Scientist: The target is a SpoVG family protein from Bacillota: MATKQSENGQKKKAPAFSAKIDALCDTGSSTKAFASVCISGRFVVRDIAVMEGKNGLFARMPCRSYQDRHGNTHYSDTFFPLNANDRTAINEAVLSAYQQELEQSEAEGLDESEDASEGMAPQM

The starting design is an 88-residue minibinder: SPEDDAIEIYWLLQEALAKERDKHEFTADEALDIMDMMARRMNKIREVAAKFPGPLSDAEFNRVFDEQMAELMRDYAELLAKKAARSQ

A model of the two together, with the target as the first chain:
Amino acid sequence: MATKQSENGQKKKAPAFSAKIDALCDTGSSTKAFASVCISGRFVVRDIAVMEGKNGLFARMPCRSYQDRHGNTHYSDTFFPLNANDRTAINEAVLSAYQQELEQSEAEGLDESEDASEGMAPQM
Amino acid sequence: SPEDDAIEIYWLLQEALAKERDKHEFTADEALDIMDMMARRMNKIREVAAKFPGPLSDAEFNRVFDEQMAELMRDYAELLAKKAARSQ
Repeated sequence: MATKQSENGQKKKAPAFSAKIDALCDTGSSTKAFASVCISGRFVVRDIAVMEGKNGLFARMPCRSYQDRHGNTHYSDTFFPLNANDRTAINEAVLSAYQQELEQSEAEGLDESEDASEGMAPQM
Repeated sequence: SPEDDAIEIYWLLQEALAKERDKHEFTADEALDIMDMMARRMNKIREVAAKFPGPLSDAEFNRVFDEQMAELMRDYAELLAKKAARSQ
């Protein structure tokens, strides 16, 4: 039985999901932004979309599409959270990053300087 | 648009199914079968939504959601039956 818990510095583990907004979209569109999520500091998923639906904002998983021999378009998710906790956590991380990006964008609209600081995620 | 409505319905079905999935443990192969089931479901939702000339009303949205949820749960029950049969 091996224990690695006694090593110094283990308390700074990467969060399970960390999100970043890659692009803001036209305010008139139901697609509001595109995001990336880093999983445990080890994997990155791109092309997550922030969508506004009838029931509020949600994070759509990336998908690919293809057209079959009859001309019908088919979509398939390329990334799929298996449990409810991970699904909720990814969604919350993406939407939190989106809200922070909107707040930063509004502040920059009042400020004459260029500020390229992305990833200023809100602290709880 | 009807396409955006289809995407949102699918997302809500994923939420409901995730809660049901948490009641069981699945092998990696079974998880891939679930992913294939959901892909087929998304495509059926898109077919239904595409028959509407514009965005679904709230009543239409809820009706499509309820119908698709019922069909999804039947597909999921078949997947669970296959899982149970393999334990024998």

How does it sit?

Colleague: The structures and binding effects are all computed, not measured, and may be mistaken. On binder helix 1, E8 meets the target's G53–N55 loop, I7 and W11 lie against target F58, and Y10 and Q14 hydrogen-bond to target D77. Helix 2 covers target Y75, S76 and F80, while helix 3 reaches target K54.

Scientist: What does E8K do in helix 1?

Colleague: The modelled interaction gets far weaker. Glutamate rests against target G53, K54 and F58, hydrogen-bonding to N55 and the loop backbone. Lysine yields no reliable placement, perhaps because it cannot accept those bonds.

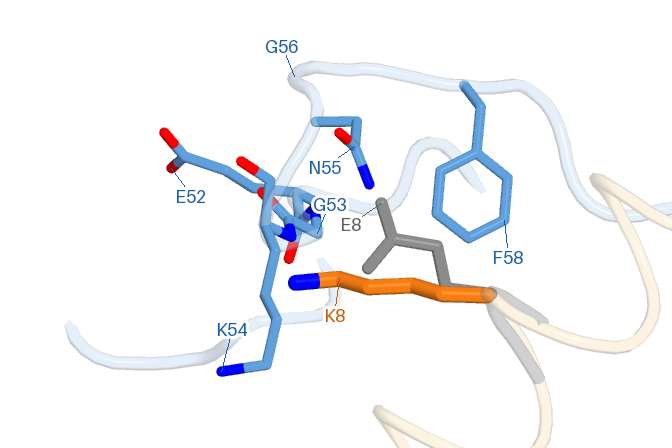
E8K overlaid on the earlier pose near target K54, N55 and F58, with the old side chain gray, the new orange and target residues blue. Throughout, dashed lines are the polar contacts of just the one model drawn; only those that persist from model to model count as bonds in the text.

Scientist: And D5Y, a turn earlier?

Colleague: The score is essentially unchanged, so D5 stays. Tyrosine leans on target K54, which aspartate only grazes, and binder M42 gains contact with target Y75, without evident benefit.

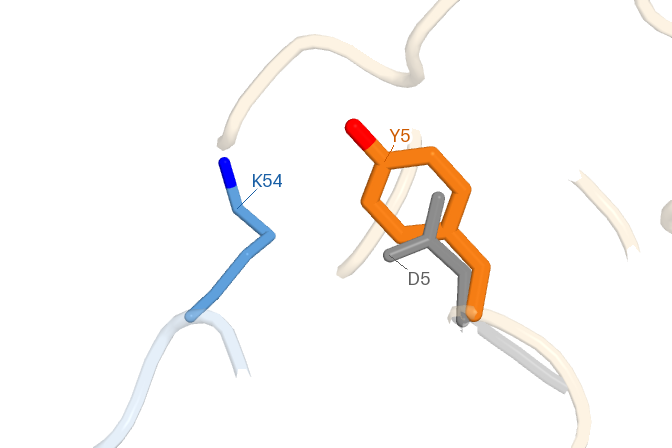
D5Y beside target K54.

Scientist: What about E3I in helix 1 with L32H in helix 2?

Colleague: That candidate is superior by the score and becomes the baseline. E3 only brushes target Y75, while I3 and both residues at 32 lack lasting target contact. The contacts don't explain the gain, and neither mutation can take sole credit.

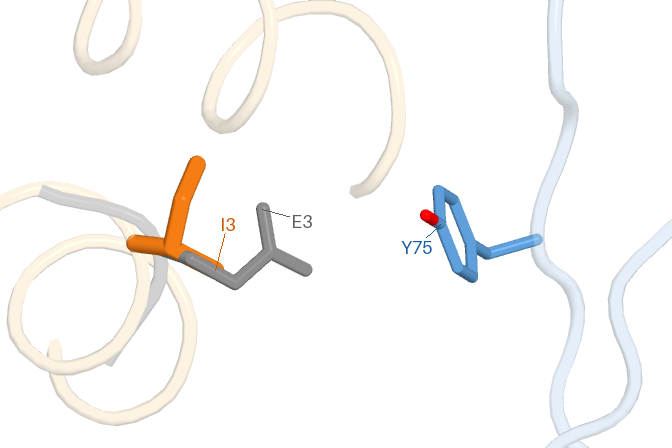
E3I near target Y75.

Scientist: How does A39V fare in helix 2?

Colleague: It is inferior by the score. Alanine nestles against target S76, whereas valine merely skims Y75, S76 and D77. A branched side chain probably fits poorly here.

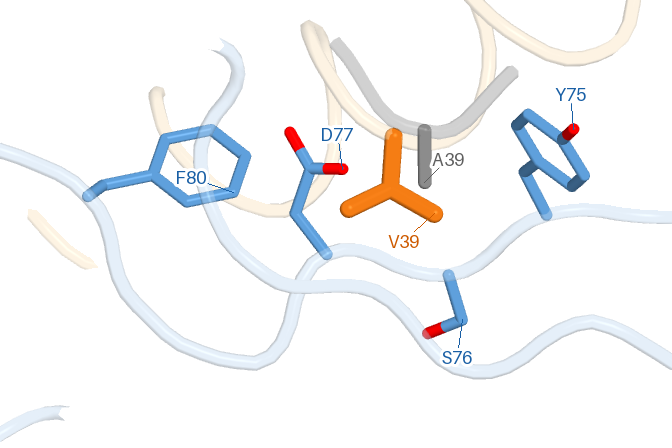
A39V beside target Y75, S76 and D77.

Scientist: And M35V, on the same helix?

Colleague: The modelled interaction holds level, and M35 remains. Either hydrophobic residue touches target F80. Binder Q14 gains contact with target R87, while binder R21 loses its bond to the target's P81 backbone.

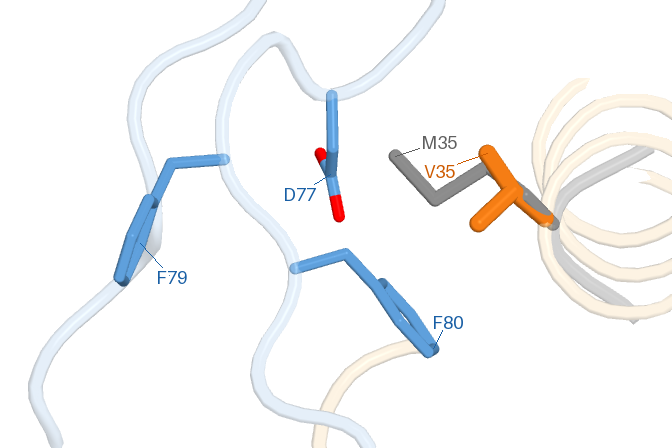
M35V near target F80.

Scientist: What happens with R21H in helix 1?

Colleague: The modelled interaction gets stronger, and H21 is carried forward. Arginine touches target F80 and L82 and bonds to the P81 and L82 backbone. Histidine keeps only the L82 packing, while binder N43 gains packing against target Y75. Those backbone bonds seem dispensable, and this greasy patch may prefer an uncharged neighbour.

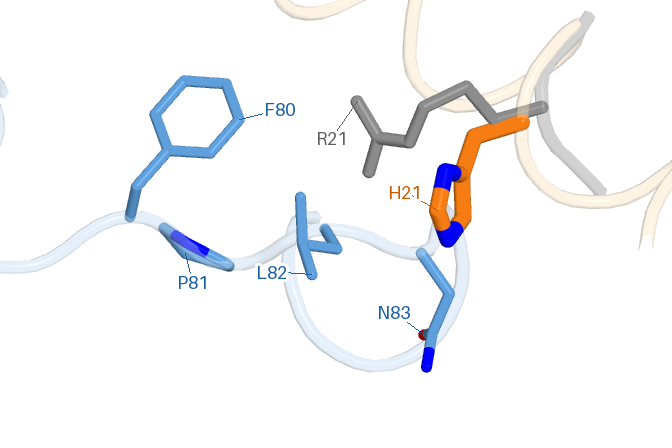
R21H beside target F80, P81 and L82.

Scientist: What about E8D?

Colleague: By the score, it is inferior. Aspartate keeps the charge, contact with target G53 and the K54 backbone bond, but loses the N55 bonds and the packing against K54 and F58. Glutamate's reach appears to matter.

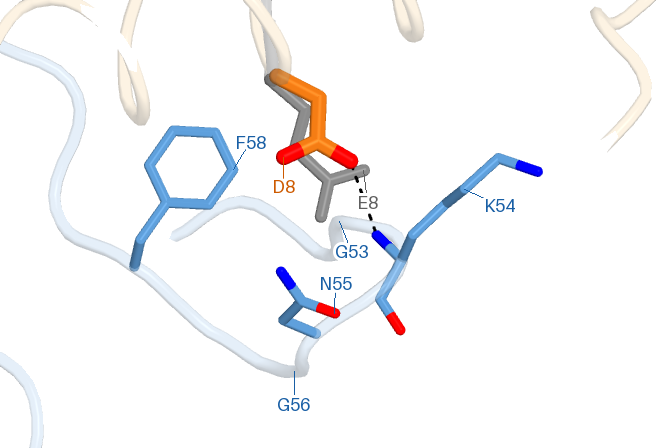
E8D near target G53, K54, N55 and F58.

Scientist: And E8Q with Q14E, both in helix 1?

Colleague: Together they make the modelled interaction far weaker. Q8 retains the packing but loses the bonds to target N55. E14 trades a hydrogen bond to target D77 for a like-charge encounter, although it and binder E15 form salt bridges with target R87. Either mutation, or both, could be responsible.

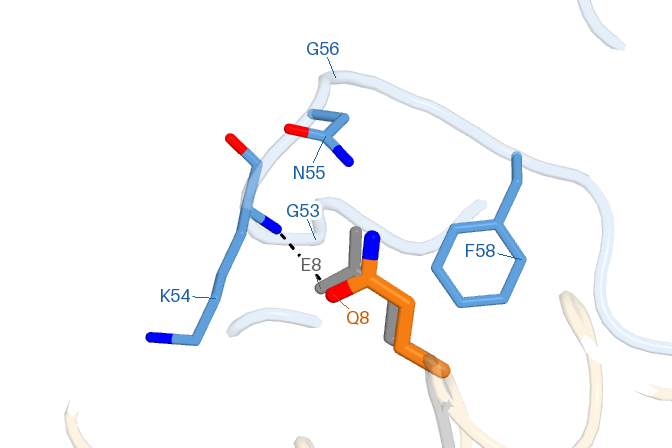
E8Q beside target G53, K54, N55 and F58.

Scientist: What does F61K do in helix 3?

Colleague: It weakens the modelled interaction. Lysine still lies against target K54, but replaces an aromatic ring with a positive charge beside another. Binder E8 also loses its bonds to target N55, which may outweigh new contacts by binder D4 and R46.

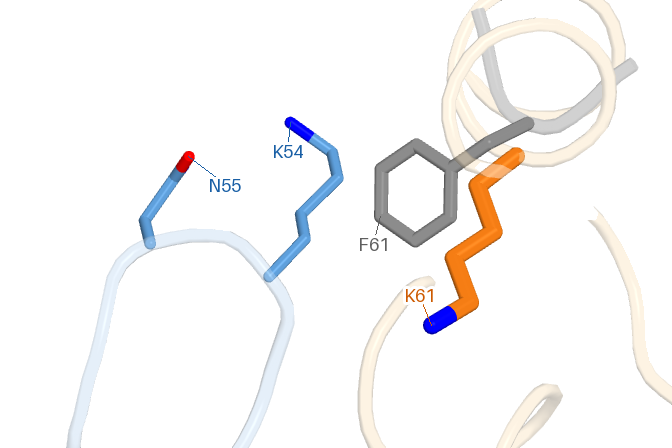
F61K near target K54 and N55.

Scientist: How about D4N, early in helix 1?

Colleague: The score is about the same, so D4 stays. Both residues hydrogen-bond to target S30, suggesting that the charge is optional.

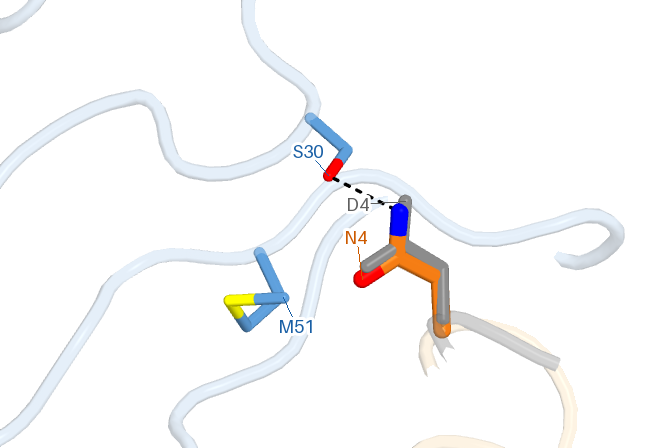
D4N beside target S30 and M51.

Scientist: And I34K in helix 2?

Colleague: This candidate ties with the baseline and isn't kept. Both side chains hardly reach target L82, which may explain the tolerance.

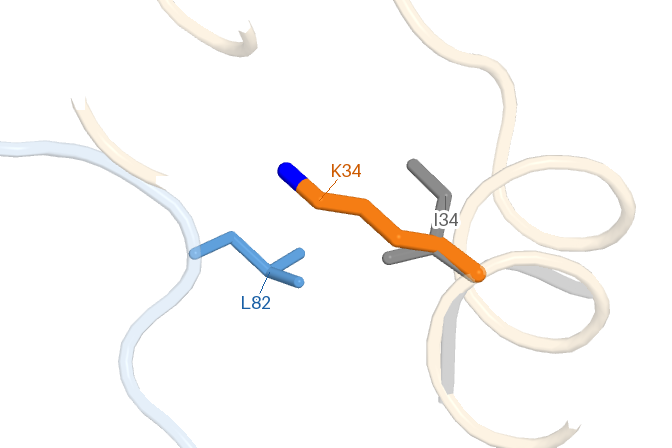
I34K near target L82.

Scientist: What if H21L and M35V come together?

Colleague: The modelled interaction is much the same, and the baseline stands. Leucine preserves the contact with target L82, and valine that with F80.

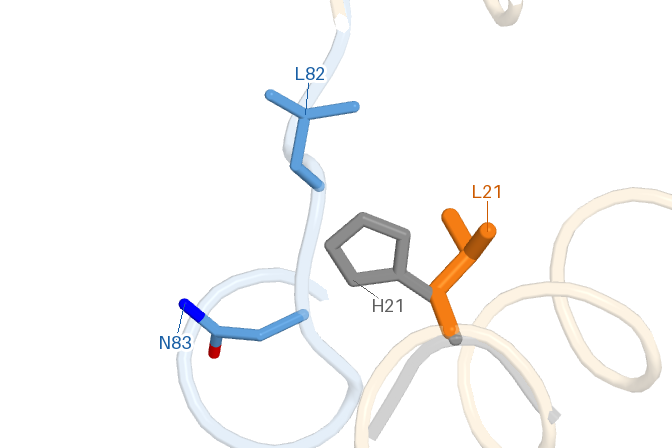
H21L beside target L82 and N83.

Scientist: What comes of E15Q in helix 1?

Colleague: It is superior by the score and joins the baseline. Glutamate only grazes target R87, while glutamine rests against it and forms a hydrogen bond. That closer fit apparently offsets binder W11 losing its R87 contacts and binder D22 its packing against target A84.

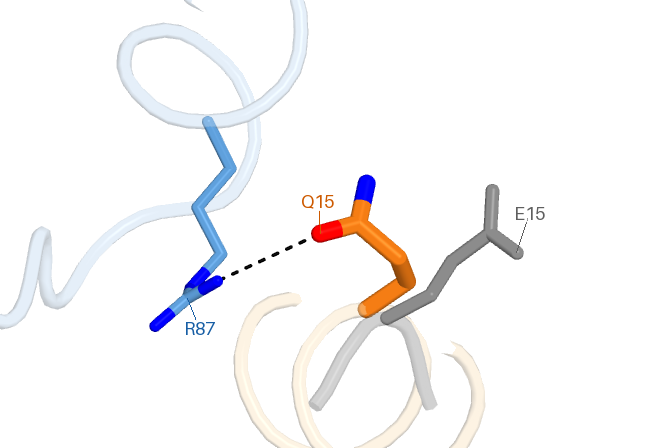
E15Q next to target R87.

Scientist: And D4L?

Colleague: The modelled interaction becomes far weaker, with no trustworthy bound arrangement. Unlike aspartate and asparagine, leucine's side chain cannot hydrogen-bond to target S30, so polarity is probably what counts here.

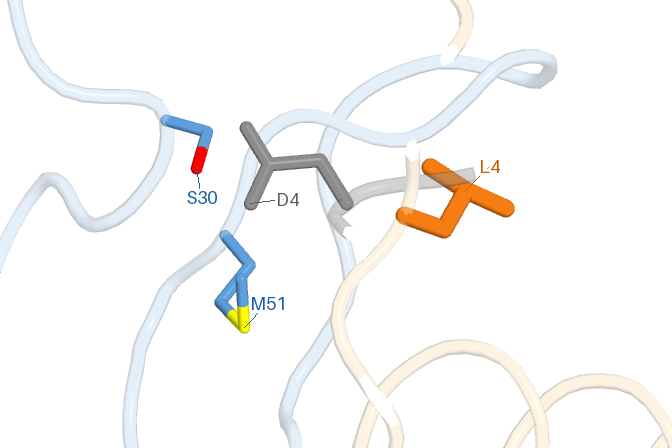
D4L near target S30 and M51.

Scientist: What about L56F, in the loop before helix 3?

Colleague: The score hardly moves, and L56 remains. Both residues bond to target K54 through their own backbone, which plausibly makes the side chain secondary.

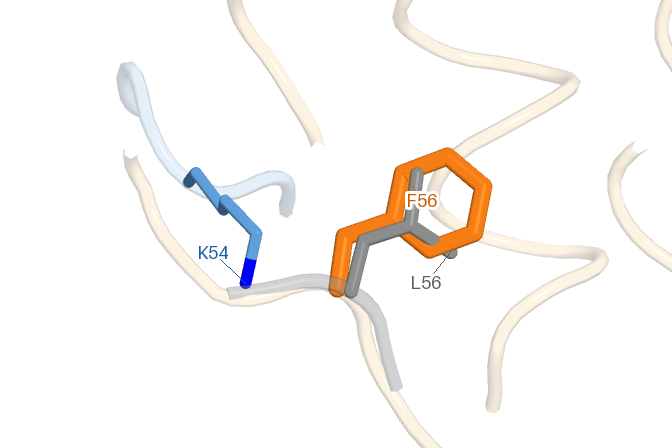
L56F beside target K54.

Scientist: How does F61E compare?

Colleague: It comes out inferior by the score. Glutamate keeps contact with target K54 and adds a salt bridge, but binder D5 loses its own bridge to that lysine, and E8 its packing there. Binder W11 and D22 recover their earlier contacts, to no net benefit. Since both charges do worse, the neutral ring seems better suited.

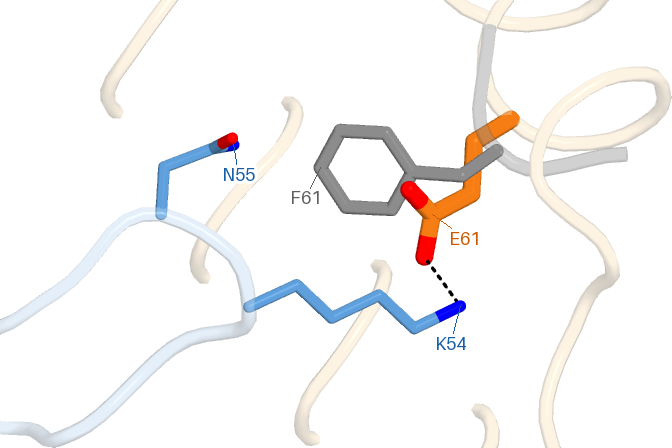
F61E near target K54 and N55.

Scientist: And M42E in helix 2?

Colleague: The modelled interaction gets weaker. Methionine touches target Y75 and S76, while glutamate keeps Y75 but sits near the negative D77, suggesting repulsion. Binder R46 also approaches the like-charged target R60, and binder D5 and Y10 lose their K54 bridge and D77 packing, respectively.

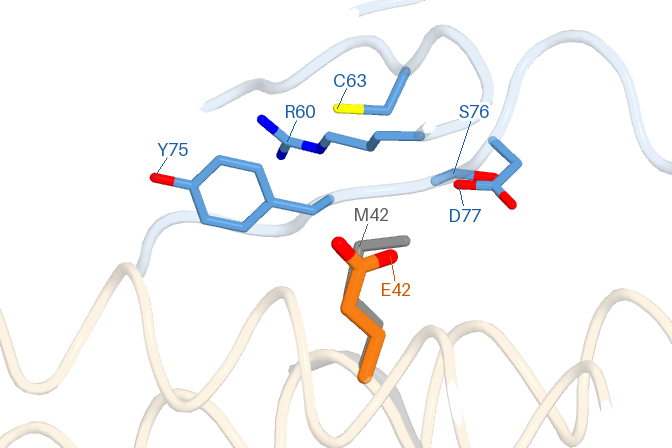
M42E among target R60, Y75, S76 and D77.

Scientist: What does H21M do?

Colleague: It strengthens the modelled interaction and is kept. Histidine touches only target L82, whereas methionine spans F80 too. Binder A31 gains contact with L82, though binder M42 loses target S76. Methionine plausibly offers reach like arginine's without the charge.

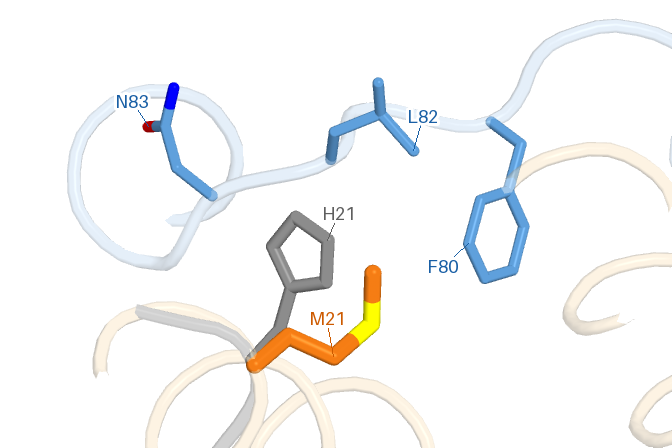
H21M beside target F80, L82 and N83.

Scientist: Which design is best overall?

Colleague: The one carrying E3I, L32H, E15Q and R21M, far superior to the start by the score: SPIDDAIEIYWLLQQALAKEMDKHEFTADEAHDIMDMMARRMNKIREVAAKFPGPLSDAEFNRVFDEQMAELMRDYAELLAKKAARSQ

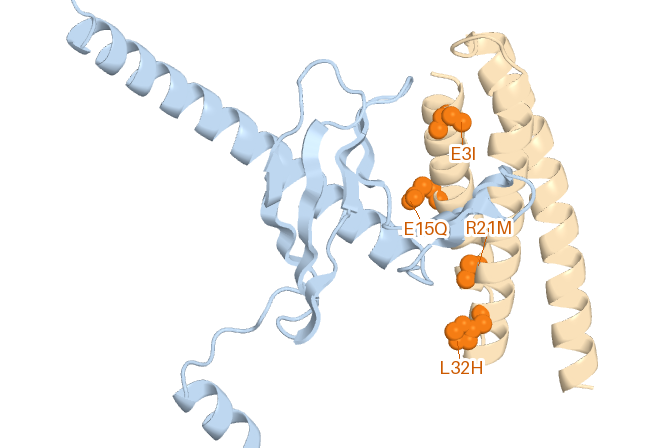
The final complex, with the target pale blue, the binder pale orange and side chains changed from the start as orange spheres.

Scientist: So what does this target want from a binder?

Colleague: The predictions favor glutamate at binder position 8 for the target's G53–N55 loop, a polar partner at 4 for target S30, and phenylalanine at 61 against target K54. They prefer methionine at 21 over target F80 and L82, glutamine at 15 beside target R87, and a small alanine at 39 against target S76. Binder I7, Y10, W11 and M38 also line the modelled interface, though no mutation tests them.

They argue against shortening E8 or reversing its charge, leucine at 4, valine at 39 and either charge at 61. Acidic residues near target D77 also look unfavorable, at binder position 42 and possibly at 14.